# Reshaping an antibody against XisI

The surface this antibody Fv covers on XisI, a protein from Nostocales, spans a helix and neighbouring strands, with hydrophobic side chains bordered by charged ones.

Target sequence: MDKLEKYRQIIVSIVEKHAKYKPSHGRIEALSICDQESDNYLLMDTGWDKTGRVHAVVFHVRIIDSKIYIEWDGTERGITTHIGT

Starting design: VH: QVQLPESGPRLVKPSETLSLTCSVSGEYIFHSLFIWTWIRQHPGKGLEWIGNIDYSGSTNYSPSLKTRLTISIDTSKNQFYLRLNSATAADTAVYYCARELVLKSGGFSPLTFIDVWGQGTTVTVSS VL: DIVMTQSPLSLPVTPGEPASISCRSSQSLLNSDGDNELDWYLQKPGQSPQLLIYLELIYNSGVPDRFSGSGSGTYFTLKISRVEAEDVGVYYCMQSLQLPPTFGQGTKVEIK

Structure prediction before any mutation:
């Protein structure tokens, strides 16, 4: 098994396993999204808690040109220190 | 979207306890994919891993700090904590909370790395 | 503890030229699955460290493809094919094979 395919299998397994294991958080559901055609693998939390609507990407990985990228909200990448956060 | 602000006293007297809080926002701390981590950076020096804690409260500590170190987690507050007893000047550093991503699947060794870092908070141990 | 030794500690560069940073471990970082458990982090001026590359294969989002890692066992290299002004900062390697994870002492890359 080549190294990239090994990690593809690990990523799919983790996303699917985590969606099945869910700590109790009111009406929050975990959604696993594995699209091997585009090589996009996501875990999302969706639903409602006591503060309102929950709709968040917990984990997002892409495979592009034989490299694995850990994706997250780009507006938070490289966040500098600031007071009052 | 995930943020890991550190908070706590910036000045600690020698022999007292250094206490910090990491307030996780943008996601729930109660996830098995992640391990919550403390790392420090000494003045003019490199980085030192302190320890981590998972959502169940299971911890790993740096052997050099283990006898003085407590890391704890409160999933209801979405926070995890650092306590370092008997502080000395050698504990002066910038302290980061961080998130370790765990790639664990049956039949393979668990792989972990630090994918999100807090902004850091400076703690000075001085009389 | 596994000791991580970086070279050079200071690396002045001219924009557009290649740069290479090495990291040596006091023992092999190869795990039982054949993976070298070595990471690269960048701390830009005034910022927290951020992941660049894990296991030569896993990249943080937005890391340009001019960055690449290579190596095996006890010797590892981070290469920047064409240095840009935004690449300045301190680069750290880290091993994650054994507790405690340990960092190299850092390589400061700056424009000369």
């Amino acid at each position: 098994m080549d190294k990239l395919e090994k990690y593809r299998q690990i990523i799919v397994s983790i996303v699917e396993k985590h969606a099945k294991y869910k700590p109790s958080h009111g009406r929050i559901e975990a959604l696993s999204i594995c699209d091997q055609e585009s090589d996009n693998y996501l875990l999302m939390d969706t639903g409602w808690d006591k503060t309102g609507r929950v709709h968040a990407v917990v984990f997002h990985v892409r495979i592009i040109d034989s490299k694995i990228y850990i994706e997250w909200d780009g507006t938070e990448r490289g966040i500098t220190t600031h007071i009052g956060t | 979207q995930v943020q890991l602000p550190e908070s706590g006293p910036r000045l600690v007297k020698p022999s007292e306890t250094l206490s910090l809080t990491c307030s996780v926002s943008g996601e729930y701390i109660f996830h098995s994919l992640f391990i919550w981590t403390w790392i420090r950076q000494h003045p003019g020096k490199g980085l030192e891993w302190i320890g981590n804690i998972d959502y169940s409260g299971s911890t790993n500590y740096s052997p050099s700090l283990k006898t003085r170190l407590t890391i704890s987690i409160d999933t209801s507050k979405n926070q995890f904590y650092l306590r370092l007893n008997s502080a000395t000047a050698a504990d002066t550093a910038v302290y980061y909370c961080a998130r370790e991503l765990v790639l664990k699947s049956g039949g393979f060794s668990p792989l972990t790395f630090i994918d999100v870092w807090g902004q850091g908070t400076t703690v000075t141990v001085s009389s | 503890d596994i000791v991580m030794t970086q070279s050079p500690l200071s690396l002045p560069v001219t924009p557009g030229e290649p740069a290479s940073i090495s990291c040596r471990s006091s023992q092999s970082l190869l795990n039982s699955d054949g993976d070298n458990e070595l990471d690269w982090y960048l701390q830009k001026p005034g910022q927290s460290p951020q992941l660049l590359i894990y296991l030569e294969l896993i990249y943080n989002s937005g890391v340009p493809d001019r960055f690449s890692g290579s190596g095996s066992g006890t010797y590892f290299t981070l290469k920047i094919s064409r240095v840009e002004a935004e690449d300045v900062g301190v680069y750290y390697c880290m091993q994650s094979l054994q507790l405690p994870p340990t960092f190299g002492q850092g390589t400061k890359v700056e424009i000369k």

Every structure and binding outcome here is computed rather than measured. Binder residues carry HC (heavy chain) or LC (light chain), and unprefixed residues are the target's. Numbering runs sequentially along each chain. Each step is compared with the working design, the best so far, and only improvements carry forward.

## HC L33V + LC L55A + LC Y59R

HC L33 touches I14, H18 and F59, LC L55 meets Y7, and LC Y59 lies against K67 and Y69. Do these mutations push affinity up or down?

Far down, by prediction. No reliable pose emerges, so lost hydrophobic packing is only a guess at the cause.

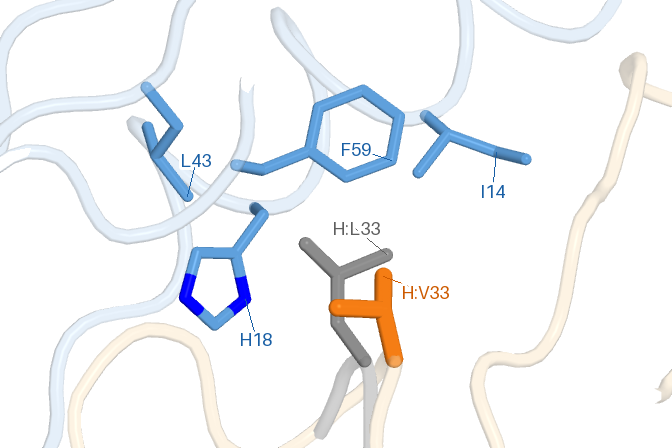
HC L33V overlaid on the earlier pose near I14, H18 and F59, with the old side chain gray, the new orange and target residues blue. Only one of the repeated predictions is pictured each time, with dashes for its possible hydrogen bonds; the discussion ignores those that don't recur across predictions.

## HC L101M + HC L103E + HC F108Y

In CDR-H3, HC L101 touches F59, HC L103 touches I14, and HC F108 covers K6 and I10. Would these replacements hurt binding?

Yes, they are predicted to hurt badly, leaving no trustworthy pose. A charge beside hydrophobic I14 may be costly, though that mutation is not isolated.

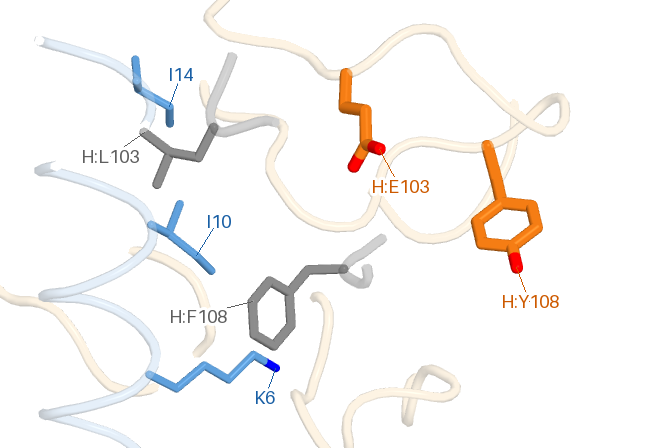
HC L103E + HC F108Y overlaid on the earlier pose near K6, I10 and I14.

## HC H31R + HC L103F

HC H31, in CDR-H1, hydrogen-bonds to H18 and D45 and touches V58, while HC L103 rests on I14. With both mutated, is the complex more or less stable?

More stable, in the model, and this becomes the working design. In a shifted pose, HC R31 forms a salt bridge with D45, and HC F103 spreads across Y7, I10, I11 and I14. Charge pairing, broader hydrophobic coverage or both may contribute.

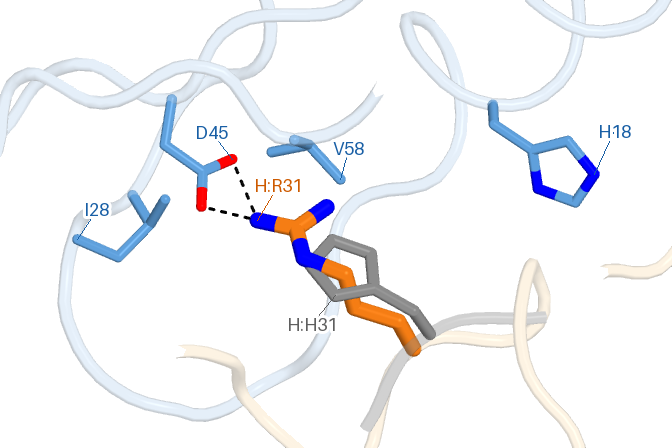
HC H31R beside H18, D45 and V58.

## HC S32D + HC K104S + HC I114M

HC S32 hydrogen-bonds to H18, HC K104 leans on I10, and HC I114 makes no lasting contact. With these mutations, would the binder hold on more firmly?

No, about as firmly, by prediction, so they are dropped. HC D32 keeps the H18 bond and HC S104 grazes I14. Gains and losses nearby may cancel.

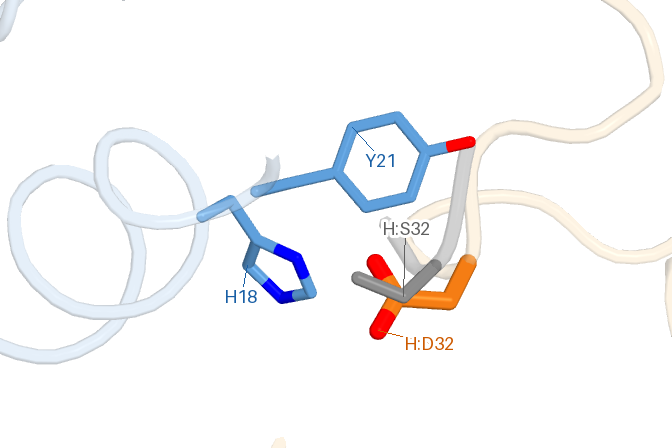
HC S32D beside H18 and Y21.

## HC F103V + LC G34K

HC F103 covers Y7, I10, I11 and I14, and LC G34 grazes K6. Which way do you think affinity moves?

Down, in the prediction. HC V103 reaches only I14, and LC K34 finds no steady partner. Valine is probably too short for this helix face, although the added charge near K6 could also matter.

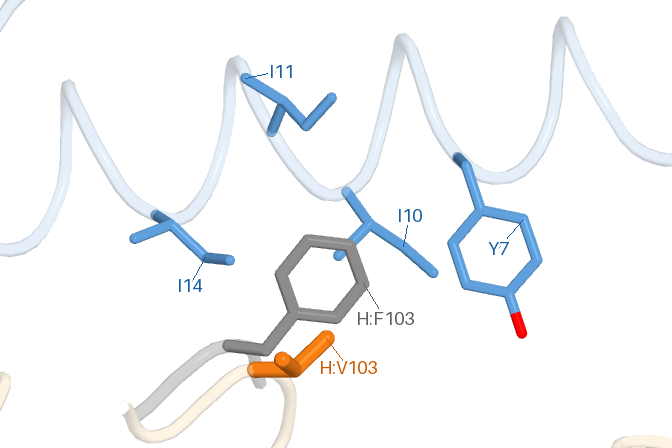
HC F103V beside Y7, I10, I11 and I14.

## HC R31L + LC D35S + LC Y59K

HC R31 pairs with D45, LC D35 engages K6 and Y7, and LC Y59 lies on K67 and Y69. Would these mutations weaken the grip?

Yes, the predicted loss is large, with no dependable pose. Removing salt bridges and placing lysine near K67 are both plausible causes.

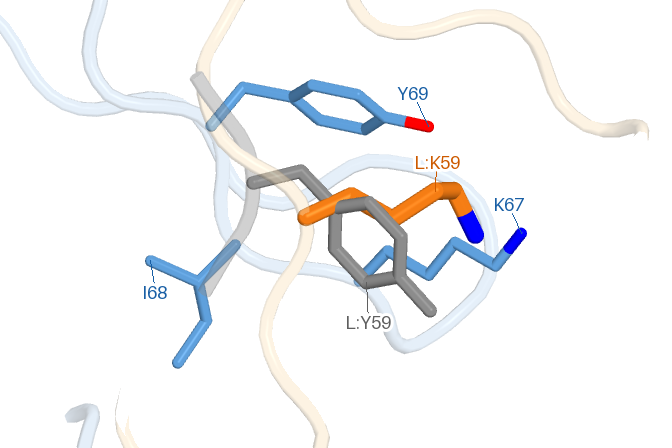
LC Y59K overlaid on the earlier pose near K67, I68 and Y69.

## HC S32W + LC L57Y

HC S32 bonds to H18, while LC L57, in CDR-L2, touches K3 and Y7 and pairs backbones with I68. Would aromatic rings here make the complex more or less stable?

Less stable, as modelled. HC W32 meets H18 and Y21, but LC Y57 keeps only Y7, and CDR-H3 loses packing on I10 and F59 as the pose shifts. The extra bulk may unseat the binder.

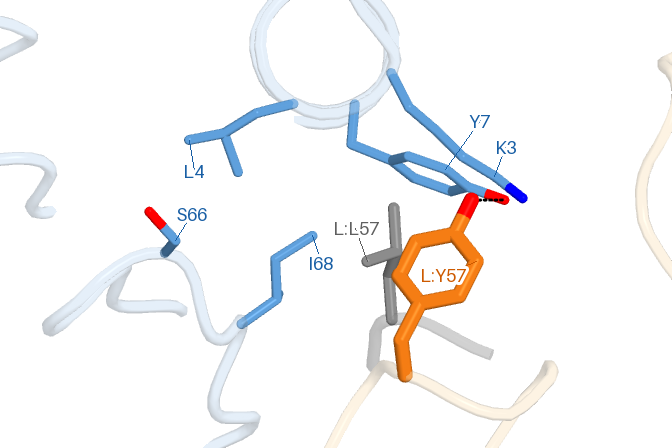
LC L57Y beside K3, Y7 and I68.

## HC K104S + HC S105A + LC N60L

HC K104 touches I10, HC S105 hydrogen-bonds to K17, and LC N60 skims Y69 and I70. Would a binder with these mutations hold more firmly?

Yes, it is predicted to, and it becomes the working design. LC L60 settles against W72, HC A105 meets I10, HC S104 brushes I14, and HC F108 gains packing on K6 and I10. Matching nonpolar surfaces probably helps, though no single mutation can take the credit.

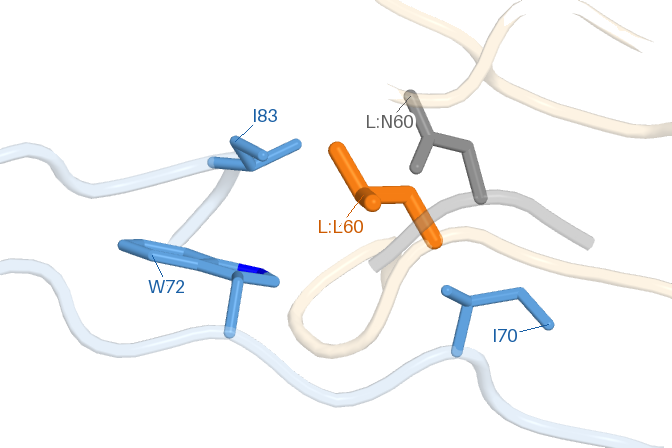
LC N60L beside I70, W72 and I83.

## HC S32D + HC F103L + LC L60N

HC S32 now only grazes H18, HC F103 covers I10, I11, I14 and F59, and LC L60 rests on W72. Does affinity rise or fall?

Computed affinity falls. The pose moves, HC D32 bonds to H18, HC L103 retains just I14 and F59, and LC N60 hydrogen-bonds to W72. The polar bonds apparently fail to repay the lost packing.

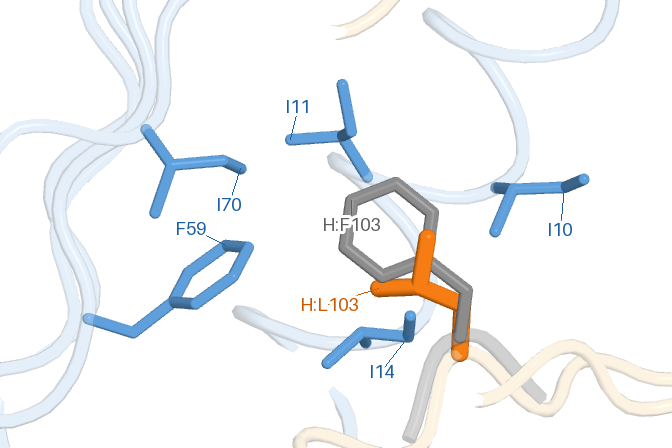
HC F103L beside I10, I11, I14 and F59.

## HC R31H + HC T112G + LC L60S

HC R31 engages D45 and V58, HC T112 has no steady partner, and LC L60 touches W72. Would these mutations harm binding?

Yes, severely, by prediction. In a shifted pose, HC H31 trades the salt bridge for a hydrogen bond, and LC S60 scarcely reaches W72. Both changes may count, and glycine may loosen CDR-H3.

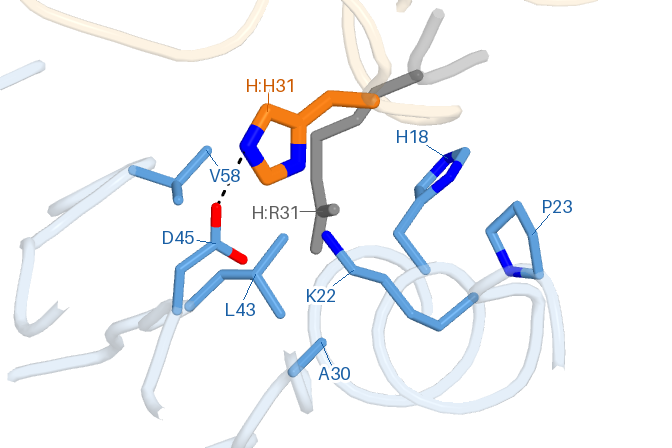
HC R31H beside H18, D45 and V58.

## HC L33H + HC R99E

HC L33 sits against H18 and F59, and HC R99 brushes V58. If both change, is the complex more or less stable?

Far less stable, in the model, with no convincing pose. Histidine may be too polar beside F59, or the charge reversal may disturb CDR-H3.

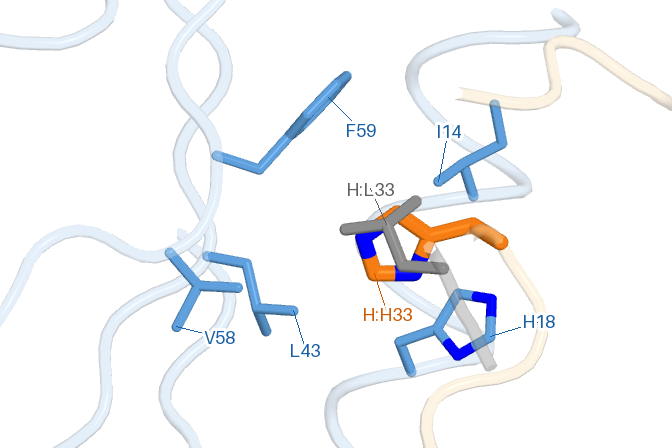
HC L33H with I14, H18 and F59.

## HC L101Y + HC F113A + LC S61N

HC L101 touches F59, HC F113 touches I70, and LC S61 hydrogen-bonds to I70, E71 and W72. Would these mutations tighten the hold?

No, the predicted hold is much weaker. The pose shifts and HC Y101 reaches F59 and I70, but HC A113 loses contact and LC N61 loses the W72 bond. Removing the phenylalanine from I70 may leave a gap that tyrosine fills poorly.

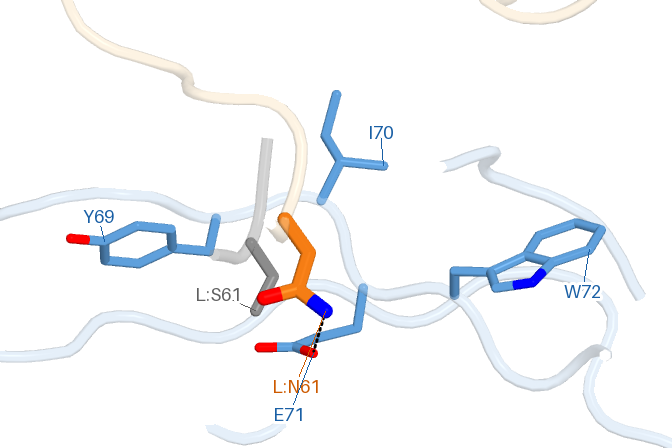
LC S61N beside I70, E71 and W72.

## HC F103L + HC F108Y + LC N36D

HC F103 covers I10, I11, I14 and F59, HC F108 meets K6 and I10, and LC N36 lacks steady contact. Would you expect affinity to go up or down?

Neither, the prediction suggests, so the working design stays. HC Y108 keeps its partners, LC D36 finds none, and HC L103 retains only I14. The contacts don't explain why that loss is tolerated.

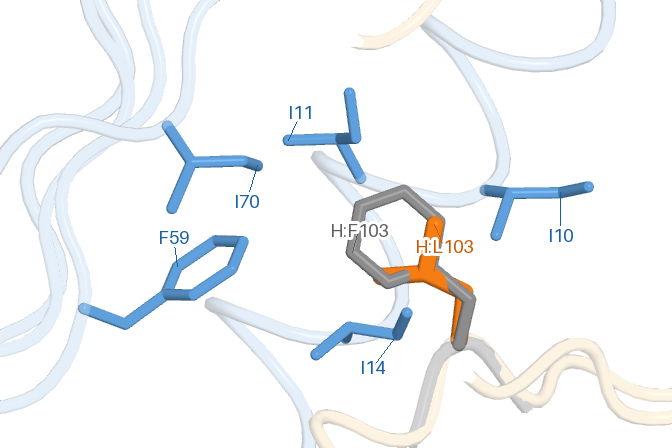
HC F103L beside I10, I11, I14 and F59.

## HC S32T + LC Y59E

HC S32 grazes H18, while LC Y59 covers K67 and Y69 and pairs backbones with I68 and I70. Would this pair hurt how the binder sticks?

Yes, it is predicted to hurt greatly. HC T32 engages H18 and Y21. LC E59 keeps the backbone bonds and forms a salt bridge with K67, but leaves Y69, and contacts with W72 are lost from CDR-L2 as the pose shifts. Charge pairing seems a poor substitute for the ring.

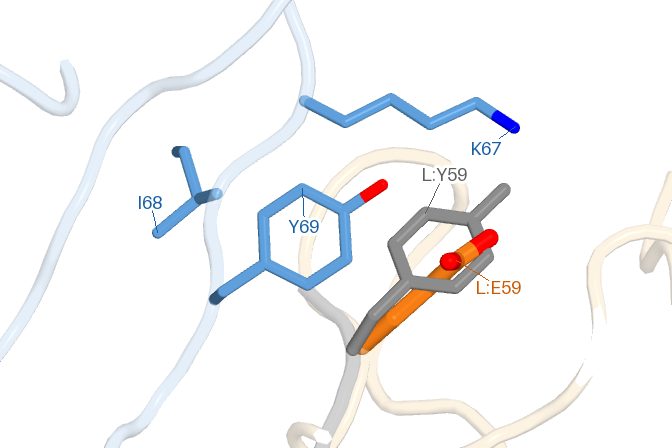
LC Y59E beside K67, I68 and Y69.

## HC F34L + LC Y59I

HC F34 touches V58, and LC Y59 covers K67 and Y69. With aliphatic side chains instead, is the complex more or less stable?

Much less stable, as computed. HC L34 loses V58, and although LC I59 keeps its partners, neighbouring residues lose packing on Y7 and I68 in a shifted pose. Ring size and shape may matter beyond hydrophobicity.

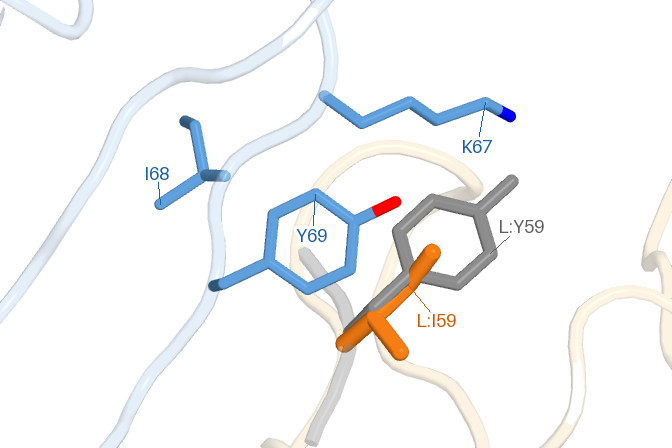
LC Y59I beside K67, I68 and Y69.

## HC S32D + HC D54Y + HC S109P

HC S32 grazes H18, while HC D54 and HC S109 make no lasting contact. Would the mutated binder hold on more firmly?

Yes, by prediction, and it becomes the working design. HC D32 only skims K17, H18 and Y21, and the other two still lack steady partners. Elsewhere, HC Y28 gains packing on I28 and D49, and HC R31 bonds to the H18 backbone. The benefit may be indirect, through loop shape.

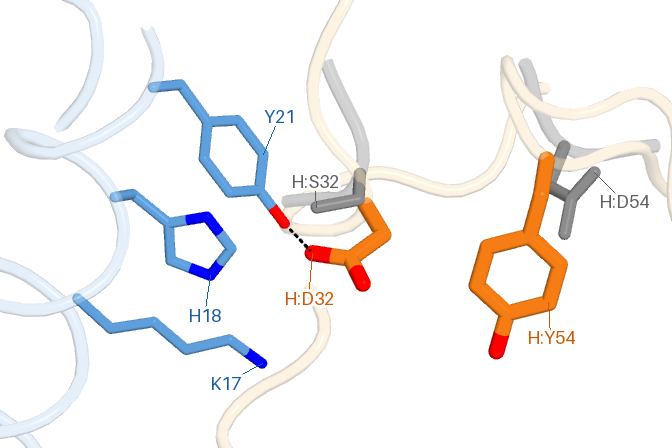
HC S32D + HC D54Y with K17, H18 and Y21.

## What the target wants

That working design is the best overall, predicted to bind far better than the start. It carries HC H31R + HC S32D + HC D54Y + HC L103F + HC K104S + HC S105A + HC S109P + LC N60L.

Final design: VH: QVQLPESGPRLVKPSETLSLTCSVSGEYIFRDLFIWTWIRQHPGKGLEWIGNIYYSGSTNYSPSLKTRLTISIDTSKNQFYLRLNSATAADTAVYYCARELVFSAGGFPPLTFIDVWGQGTTVTVSS VL: DIVMTQSPLSLPVTPGEPASISCRSSQSLLNSDGDNELDWYLQKPGQSPQLLIYLELIYLSGVPDRFSGSGSGTYFTLKISRVEAEDVGVYYCMQSLQLPPTFGQGTKVEIK

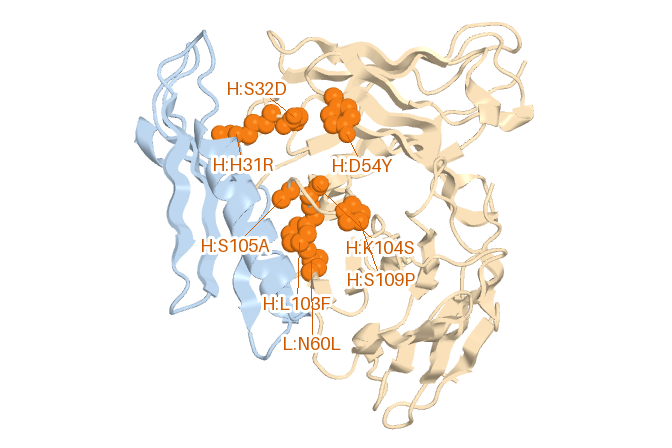
The whole final complex, with the target pale blue, the binder pale orange and side chains that differ from the start as orange spheres.

Because mutations always come in groups here, preferences at single positions are inferences. Along the helix, the predictions favor hydrophobic coverage: HC F103 across Y7, I10, I11 and I14 (leucine is tolerated in one combination), small HC A105, and an aromatic at HC 108. On the strands, they favor HC F34 on V58, HC L101 on F59 and HC F113 on I70. CDR-L2 pairs its backbone with I68 and I70, laying LC Y59 over K67 and Y69 and LC L60 against W72. Complementary charges complete the interface, with HC R31 facing D45 and LC D35 facing K3 and K6.

The predictions disfavor combinations that replace LC Y59, HC L33 or HC R31, shrink HC F34 or HC F113, make LC L60 polar, put valine or glutamate at HC 103, or crowd HC 32 and LC 57 with large rings.